# Side-chain changes in a nanobody against a plasmid stabilization system protein

The target was a plasmid stabilization system protein from Candidatus Gottesmanbacteria.

Target sequence: MFRIVLRNNAKKFLQKLSRDQYLRFSTALHKLSVDPTGGDVKKLRGDLPGAYRLRVGKWRVLFIRKDDERCIDIITIEKRGDIY

Starting nanobody (numbered sequentially, like the target): EVQLLESGGGLVQPGGSLRLSCAASGRTSSIGTMGWFRQAPGKGREFVATIDLSNDFTYYGDSVKGRFTISRDNSKNTAYLQMNSLRAEDTAVYYCAATPAGSPFMIGEPYFAYWGQGTQVTVSS

Computed backbone of the complex, before any changes:
């Protein structure tokens, strides 16, 4: 089982959520901690090794998977389709 | 096996404060999140607050945000709920609860495998 670490932006996002949306994200993160390839996960291209995104509704969760440490480092959570 | 024991309940006037404690014993390394639920007479259990023991992430129910603070003492395996600006609608039995390890950030009642017996908080003039 992978340990979940939250960076500040991800903490702030989660703390603002209504109860129903919080349950949605907490369930998704729990599943990710059990199987980091489960759910709607894609590896991100670029220079940052071990970077992935998990889709949760209209948001995406950006994380680094550190297999050596068995750690998932949640960088930020952002709304899909806002980047042009 | 994990056992949870609440303390600190009692009678307090509106606007007053109380601090609840929850001591965990037994296989405490098997706990991921500690938290509080409450049940007023004739109502279902309501989520109050949680703290993730691995990273101290906290989450609060809407009705208590800004008035209640959850914290913990690692050396004592104890979680605390500081309740300020208490109101009559805060009157309830308060239950300490905990999730198994590896269940971070959970607030849904079914995810909590361990429960205390409850402590009464009464807010009355």
């Amino acid at each position: 089982m992978f340990r979940i670490v939250l960076r500040n932006n991800a903490k702030k996002f989660l703390q603002k959520l209504s109860r129903d949306q919080y349950l949605r994200f907490s369930t998704a993160l729990h599943k990710l901690s059990v199987d980091p390839t489960g759910g709607d996960v894609k590896k991100l291209r670029g220079d940052l090794p071990g970077a992935y995104r998990l889709r949760v509704g209209k948001w995406r969760v950006l994380f680094i998977r550190k297999d050596d440490e068995r750690c998932i480092d949640i960088i930020t959570i952002e709304k899909r389709g806002d980047i042009y | 096996e994990v056992q949870l024991l609440e303390s600190g309940g009692g009678l307090v006037q509106p606007g007053g404060s109380l601090r609840l404690s929850c001591a965990a014993s037994g296989r405490t390394s098997s706990i991921g999140t500690m938290g509080w639920f409450r049940q007023a007479p004739g109502k279902g259990r309501e989520f109050v607050a949680t703290i993730d023991l691995s990273n101290d992430f906290t989450y609060y129910g809407d009705s208590v945000k800004g008035r209640f603070t959850i914290s913990r003492d690692n050396s004592k395996n104890t979680a605390y709920l500081q309740m300020n600006s208490l109101r009559a609608e805060d009157t309830a039995v308060y239950y300490c609860a905990a999730t198994p390890a590896g269940s971070p950030f959970m607030i849904g009642e079914p995810y909590f495998a361990y429960w205390g017996q409850g402590t009464q908080v009464t807010v009355s003039s």

All structures and outcomes were computed rather than measured, with changes in binding reflecting how a structure prediction model rated each variant's interface.

## Trial 1: Y to L at position 59, I to V at position 107

Both changes shrank a binder side chain. Y59, in CDR2, lay against target Q15 and Y22 and hydrogen-bonded to the backbone of L17 and R19. I107, in CDR3, rested on target R19, Y22 and L23.

Predicted affinity fell, and the starting design remained the incumbent. The variant could not be placed reliably, perhaps because leucine lacks tyrosine's hydroxyl and valine covers less surface.

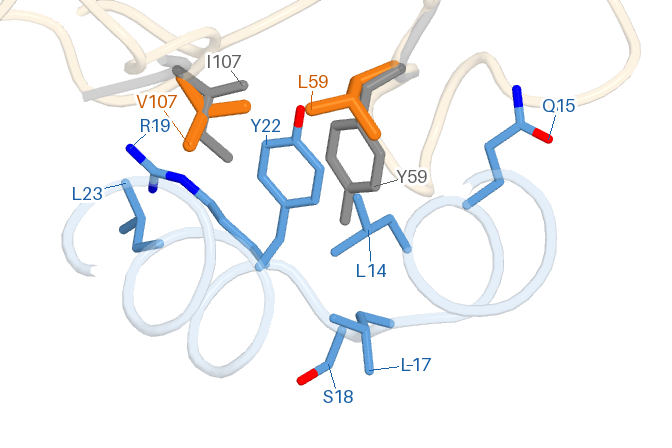
Y to L at position 59 and I to V at position 107, overlaid on the incumbent's pose near target Q15, R19, Y22 and L23, with old side chains gray, new ones orange and target residues blue. Only one of the repeated predictions is pictured each time, with dashes for its possible hydrogen bonds; a bond that most other predictions lack is treated as absent in the text.

## Trial 2: F to R at position 57, I to L at position 107

Binder F57, in CDR2, sat among target L6, K11, L14, Q15 and Y22, while I107 met R19, Y22 and L23.

The calculation disfavored the pair and gave no dependable binding mode. Arginine probably suited a largely nonpolar site beside a lysine poorly, although leucine's different branching may also have mattered.

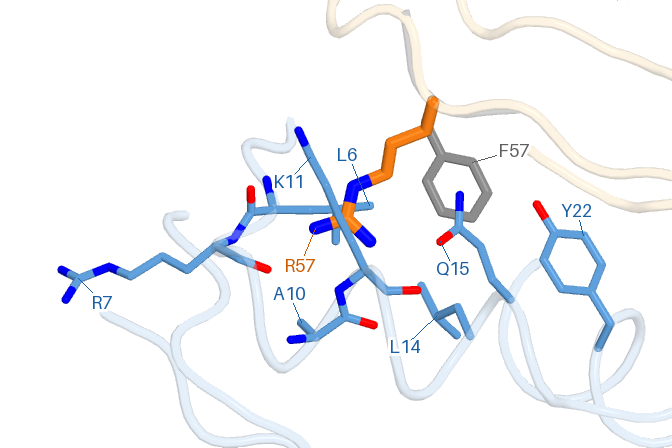
F to R at position 57, overlaid on the incumbent's pose near target L6, K11, L14 and Y22.

## Trial 3: Y to G at position 59, G to D at position 102

This trial removed the binder ring lying on target Q15 and Y22. It also added a charge at CDR3 residue G102, whose backbone hydrogen-bonded to target H30.

The changes were predicted to be deleterious, and the pose became uncertain. Glycine could replace none of the ring's packing, and aspartate may have constrained the loop.

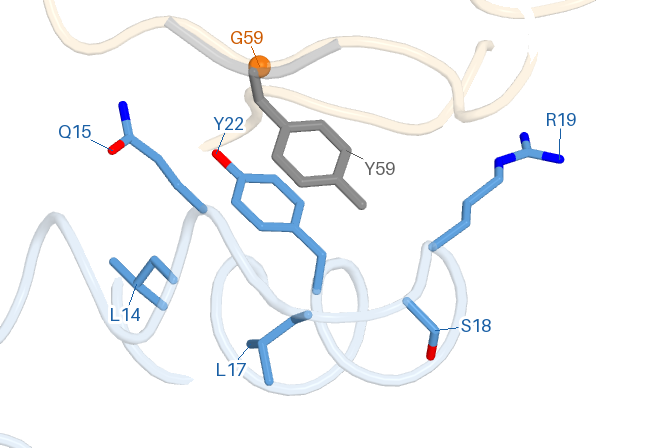
Y to G at position 59, overlaid on the incumbent's pose near target Q15, L17, R19 and Y22.

## Trial 4: T to S at position 58, P to Y at position 104

Binder T58 made a backbone hydrogen bond to target Q15. P104, in CDR3, only grazed target I4 and H30.

The modelled interface improved, and this variant became the incumbent. S58 kept the bond, and Y104 settled against target I4 and S33. Unchanged binder N55 gained packing on target L6 and hydrogen bonds to the backbone of I4 and L6. Closer engagement of this target strand probably helped, though neither change was tested alone.

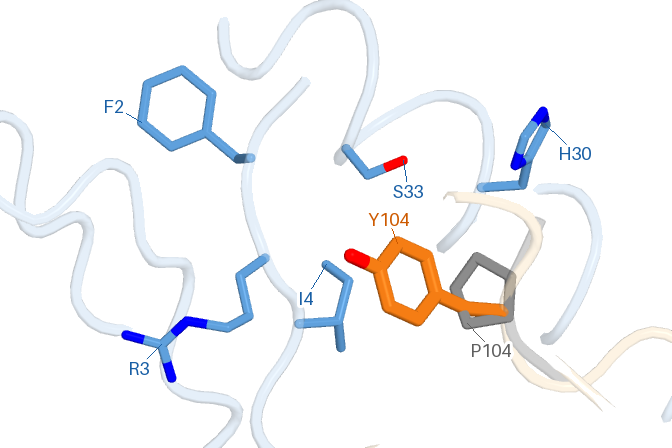
P to Y at position 104, near target I4, H30 and S33.

## Trial 5: N to D at position 55, Y to L at position 104

Besides holding the target strand at I4 and L6, binder N55 made a backbone hydrogen bond to K11. Y104 lay on target I4 and S33.

By the score, this variant was inferior. D55 formed a salt bridge with target K11 but lost the strand contacts, and L104 retained only I4. Unlike asparagine, aspartate has no side-chain donor for a backbone carbonyl, and the salt bridge apparently did not compensate.

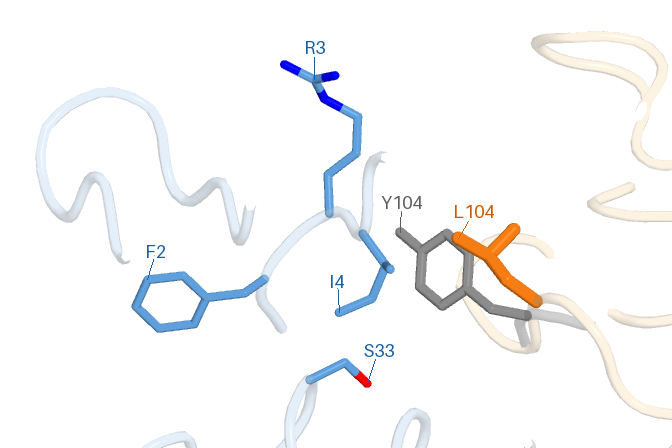
Y to L at position 104, near target I4 and S33.

## Trial 6: Y to S at position 104, Y to W at position 111

One CDR3 side chain shrank and another grew. Binder Y104 contacted target I4 and S33, whereas Y111 just brushed T27.

Predicted affinity fell sharply. With no trustworthy pose, lost packing at 104 could not be distinguished from possible crowding at 111.

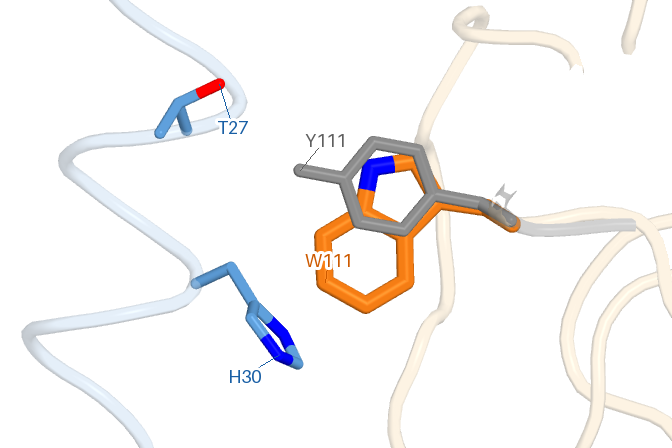
Y to W at position 111, overlaid on the incumbent's pose near target T27 and H30.

## Trial 7: F to E at position 57, S to F at position 58

Binder F57 occupied the patch around target L6, L14 and Y22, and neighboring S58 bonded to Q15 through its backbone.

The calculation strongly disfavored the variant and found no convincing placement. Burying a carboxylate against leucines is usually costly, and a ring at 58 may not have fitted.

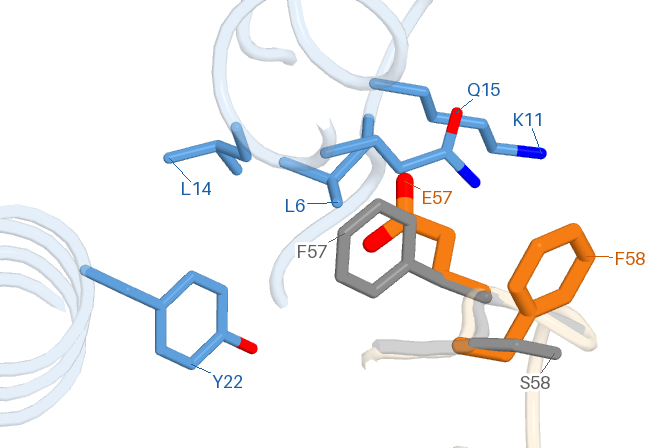
F to E at position 57 and S to F at position 58, overlaid on the incumbent's pose near target L6, L14, Q15 and Y22.

## Trial 8: N to R at position 55, G to R at position 108

Arginine replaced both binder N55, which bonded to the backbone of target I4 and L6, and CDR3 residue G108, which scarcely reached target L23.

The modelled interface deteriorated greatly, leaving no reliable pose. Arginine was probably too long to reproduce asparagine's bonds, and added positive charge may have been unwelcome near target K11 and R19.

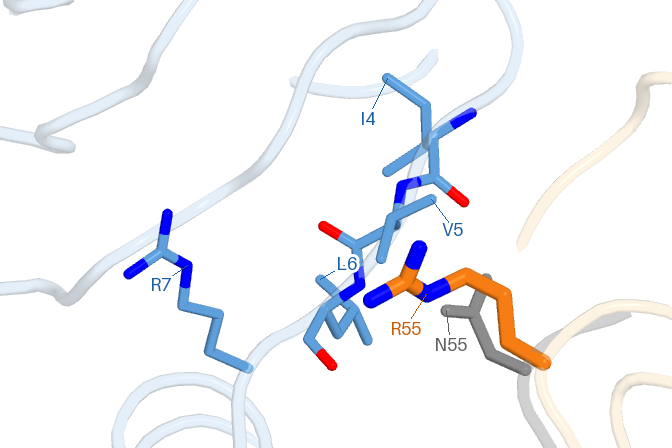
N to R at position 55, overlaid on the incumbent's pose near target I4, V5, L6 and R7.

## Trial 9: F to I at position 57, Y to E at position 59

Binder F57 and Y59 both leaned on target Q15 and Y22, and Y59 also hydrogen-bonded to the backbone of L17, S18 and R19.

The pair was predicted to be highly deleterious, and its position on the target was unresolved. Removing both rings probably cost broad packing that neither replacement could supply.

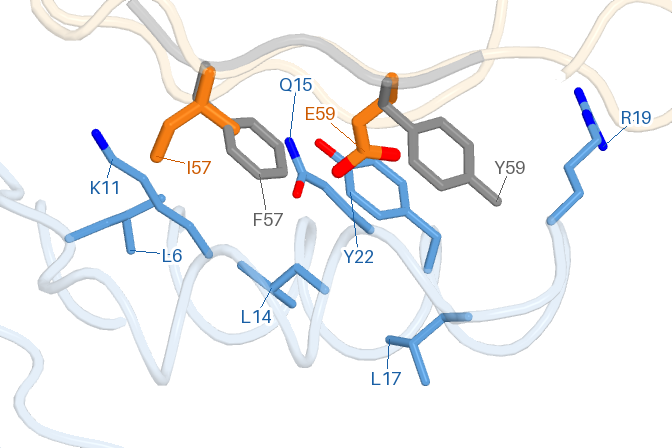
F to I at position 57 and Y to E at position 59, overlaid on the incumbent's pose near target L14, Q15, R19 and Y22.

## Trial 10: S to V at position 103, G to L at position 108

Both changes made CDR3 more hydrophobic. Binder S103 had only slight contact with target H30, as did G108 with L23.

Predicted affinity rose, and the changes were carried forward. L108 packed against target L23, while V103 made no consistent contact. Binder N55 gained contact with target V5, and M106 lost its packing on H30. Covering L23 was a plausible benefit, though valine might have helped by shaping the loop.

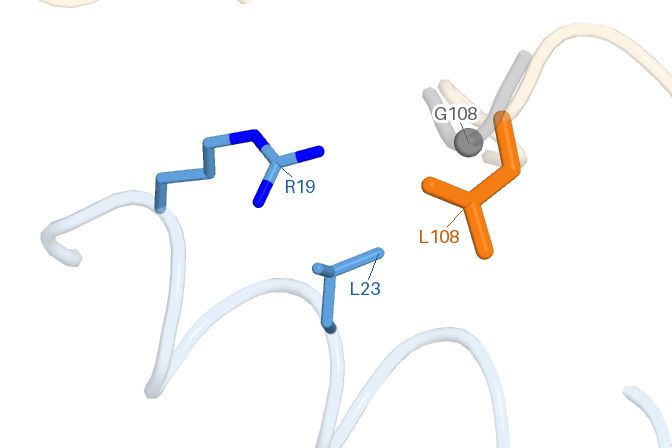
G to L at position 108, near target R19 and L23.

## Trial 11: S to G at position 58, L to F at position 108

In the incumbent, binder S58 only skimmed target Q15, and L108 rested on L23.

This variant was far inferior by the score and had no dependable pose. Glycine may have loosened CDR2 between its two rings, or phenylalanine may have been too bulky beside the target helix.

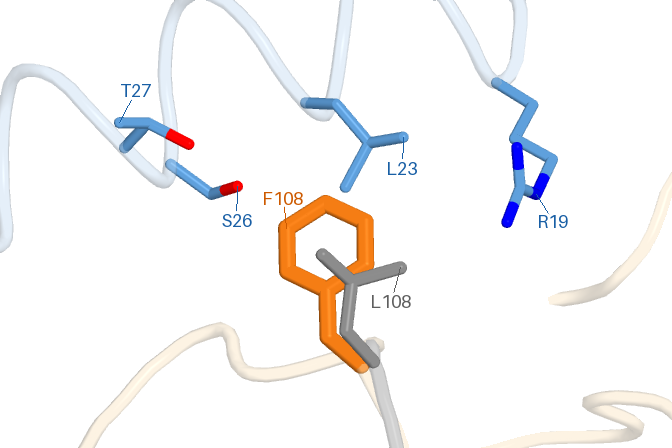
L to F at position 108, overlaid on the incumbent's pose near target R19, L23 and T27.

## Trial 12: Y to D at position 104, L to V at position 108

Binder Y104 now lay against target R3 and I4, with L108 on L23.

The changes were predicted to be roughly neutral, and the incumbent stayed. V108 still reached target L23, but D104 made no lasting contact, and binder F105 lost its packing on target L29. The contacts did not explain this tolerance, which suggested that the ring at 104 was dispensable in this background.

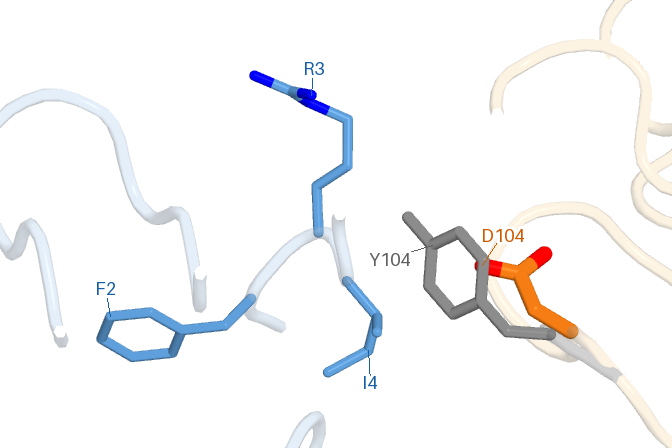
Y to D at position 104, near target F2, R3 and I4.

## Trial 13: I to Y at position 107, L to G at position 108

Binder I107 contacted target Y22 and L23, and L108 shared L23.

Predicted affinity fell steeply, and the binding mode became unclear. Glycine at 108 had been tolerated in earlier incumbents, so tyrosine crowding the helix was the likelier cause, perhaps compounded by uncovering L23.

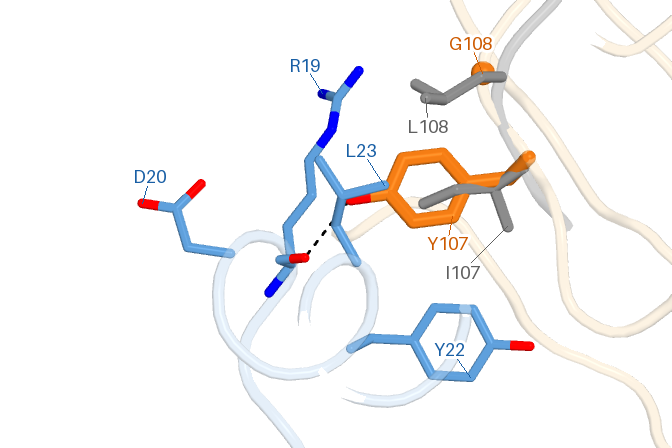
I to Y at position 107 and L to G at position 108, near target R19, Y22 and L23.

## Trial 14: F to W at position 57, Y to H at position 104

Each change exchanged one aromatic ring for another. Binder F57 touched target L6, K11, L14, Q15 and Y22, and Y104 touched R3 and I4.

The calculation heavily disfavored the pair. W57 kept the same partners, H104 retained only I4, and binder K65 lost a hydrogen bond to the backbone of target L17. These modest losses hardly explained so large a drop, although the bigger ring at 57 may have fitted less well.

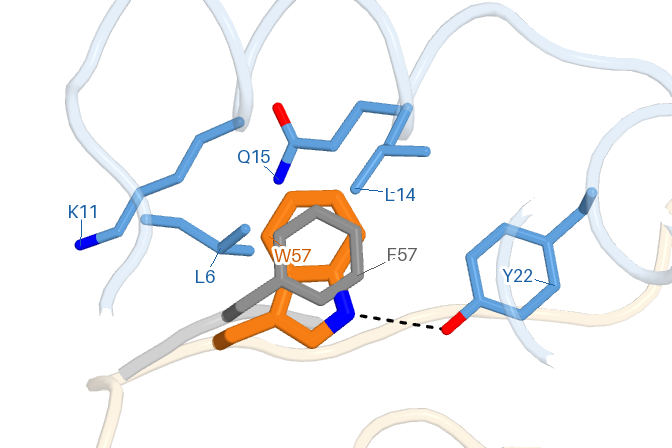
F to W at position 57, near target L6, K11, L14, Q15 and Y22.

## Trial 15: S to E at position 54, M to Q at position 106

Binder S54, in CDR2, had no consistent partner on the target. M106, in CDR3, lay against target S26.

The pair was predicted to be beneficial and became the incumbent. E54 formed a salt bridge with target R3, and Q106 hydrogen-bonded to the backbone of S26. Either or both may have helped by matching polar groups. Binder K65 again lost its bond to target L17, which suggested that this bond was not essential.

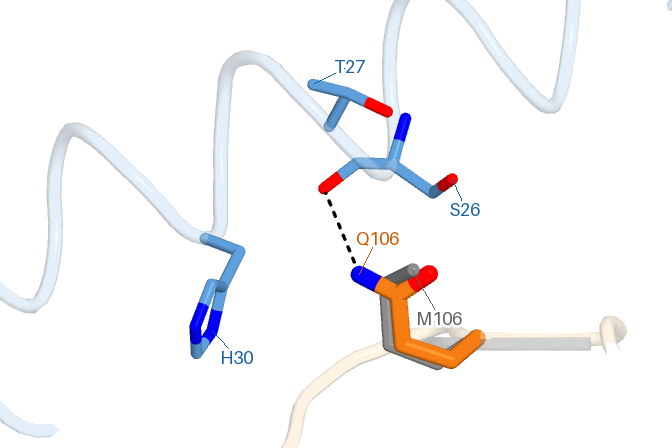
M to Q at position 106, near target S26, T27 and H30.

## Trial 16: D to T at position 56, Y to N at position 104

Binder D56, in CDR2, was in marginal contact with target K11, while Y104 covered R3 and I4.

The modelled interface deteriorated severely. T56 gained a backbone hydrogen bond to target K11, but N104 only grazed I4, and binder N55 lost its bonds to I4 and L6 and its packing on V5. Since removing the ring at 104 had once been tolerated, this loosened hold on the strand was the more likely cause.

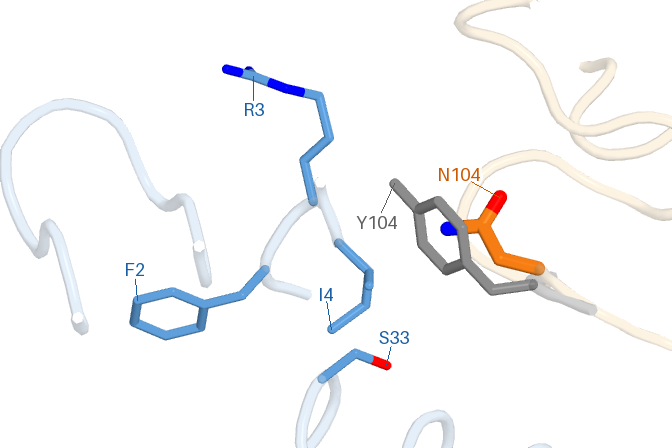
Y to N at position 104, near target R3 and I4.

## The resulting design

The best design came from trial 15. It was far superior to the start by the score, and its interface was predicted with confidence. It carried E54, S58, V103, Y104, Q106 and L108.

Final sequence: EVQLLESGGGLVQPGGSLRLSCAASGRTSSIGTMGWFRQAPGKGREFVATIDLENDFSYYGDSVKGRFTISRDNSKNTAYLQMNSLRAEDTAVYYCAATPAGVYFQILEPYFAYWGQGTQVTVSS

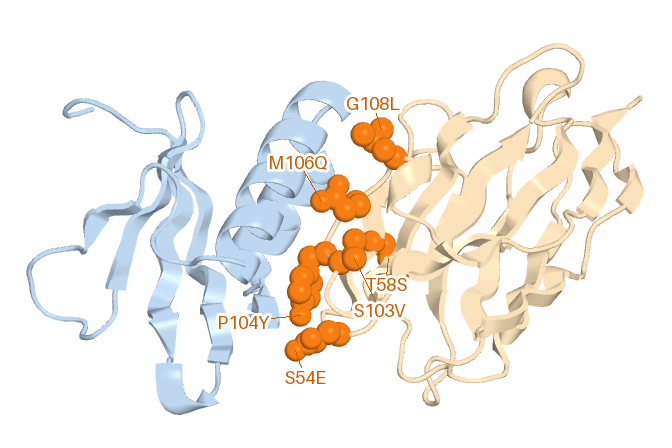
The final complex, with the target pale blue, the binder pale orange and side chains differing from the start as orange spheres.

## What this target wants from a binder

The predictions favored a nonpolar core spanning the target's strand and helices. Binder F57 covered target L6, L14 and Y22, while Y59 lay on Q15 and Y22 and bonded to the backbone from L17 to R19. F105, never varied, met target I4, L6 and L29 and made a backbone hydrogen bond to Y22. Target L23 suited aliphatic partners, with isoleucine at binder position 107 and leucine or valine at 108.

Around this core, the calculation favored asparagine at 55 against the target strand's backbone, serine at 58, glutamate at 54 facing target R3, and glutamine at 106 beside target S26. Tyrosine at 104 added packing but did not appear indispensable.

Every variant that replaced F57, Y59 or I107, charged position 55, or put a ring at 58 or 108 was disfavored, so the predictions argue against such changes. Because all changes came in pairs, these single-position preferences remain inferences.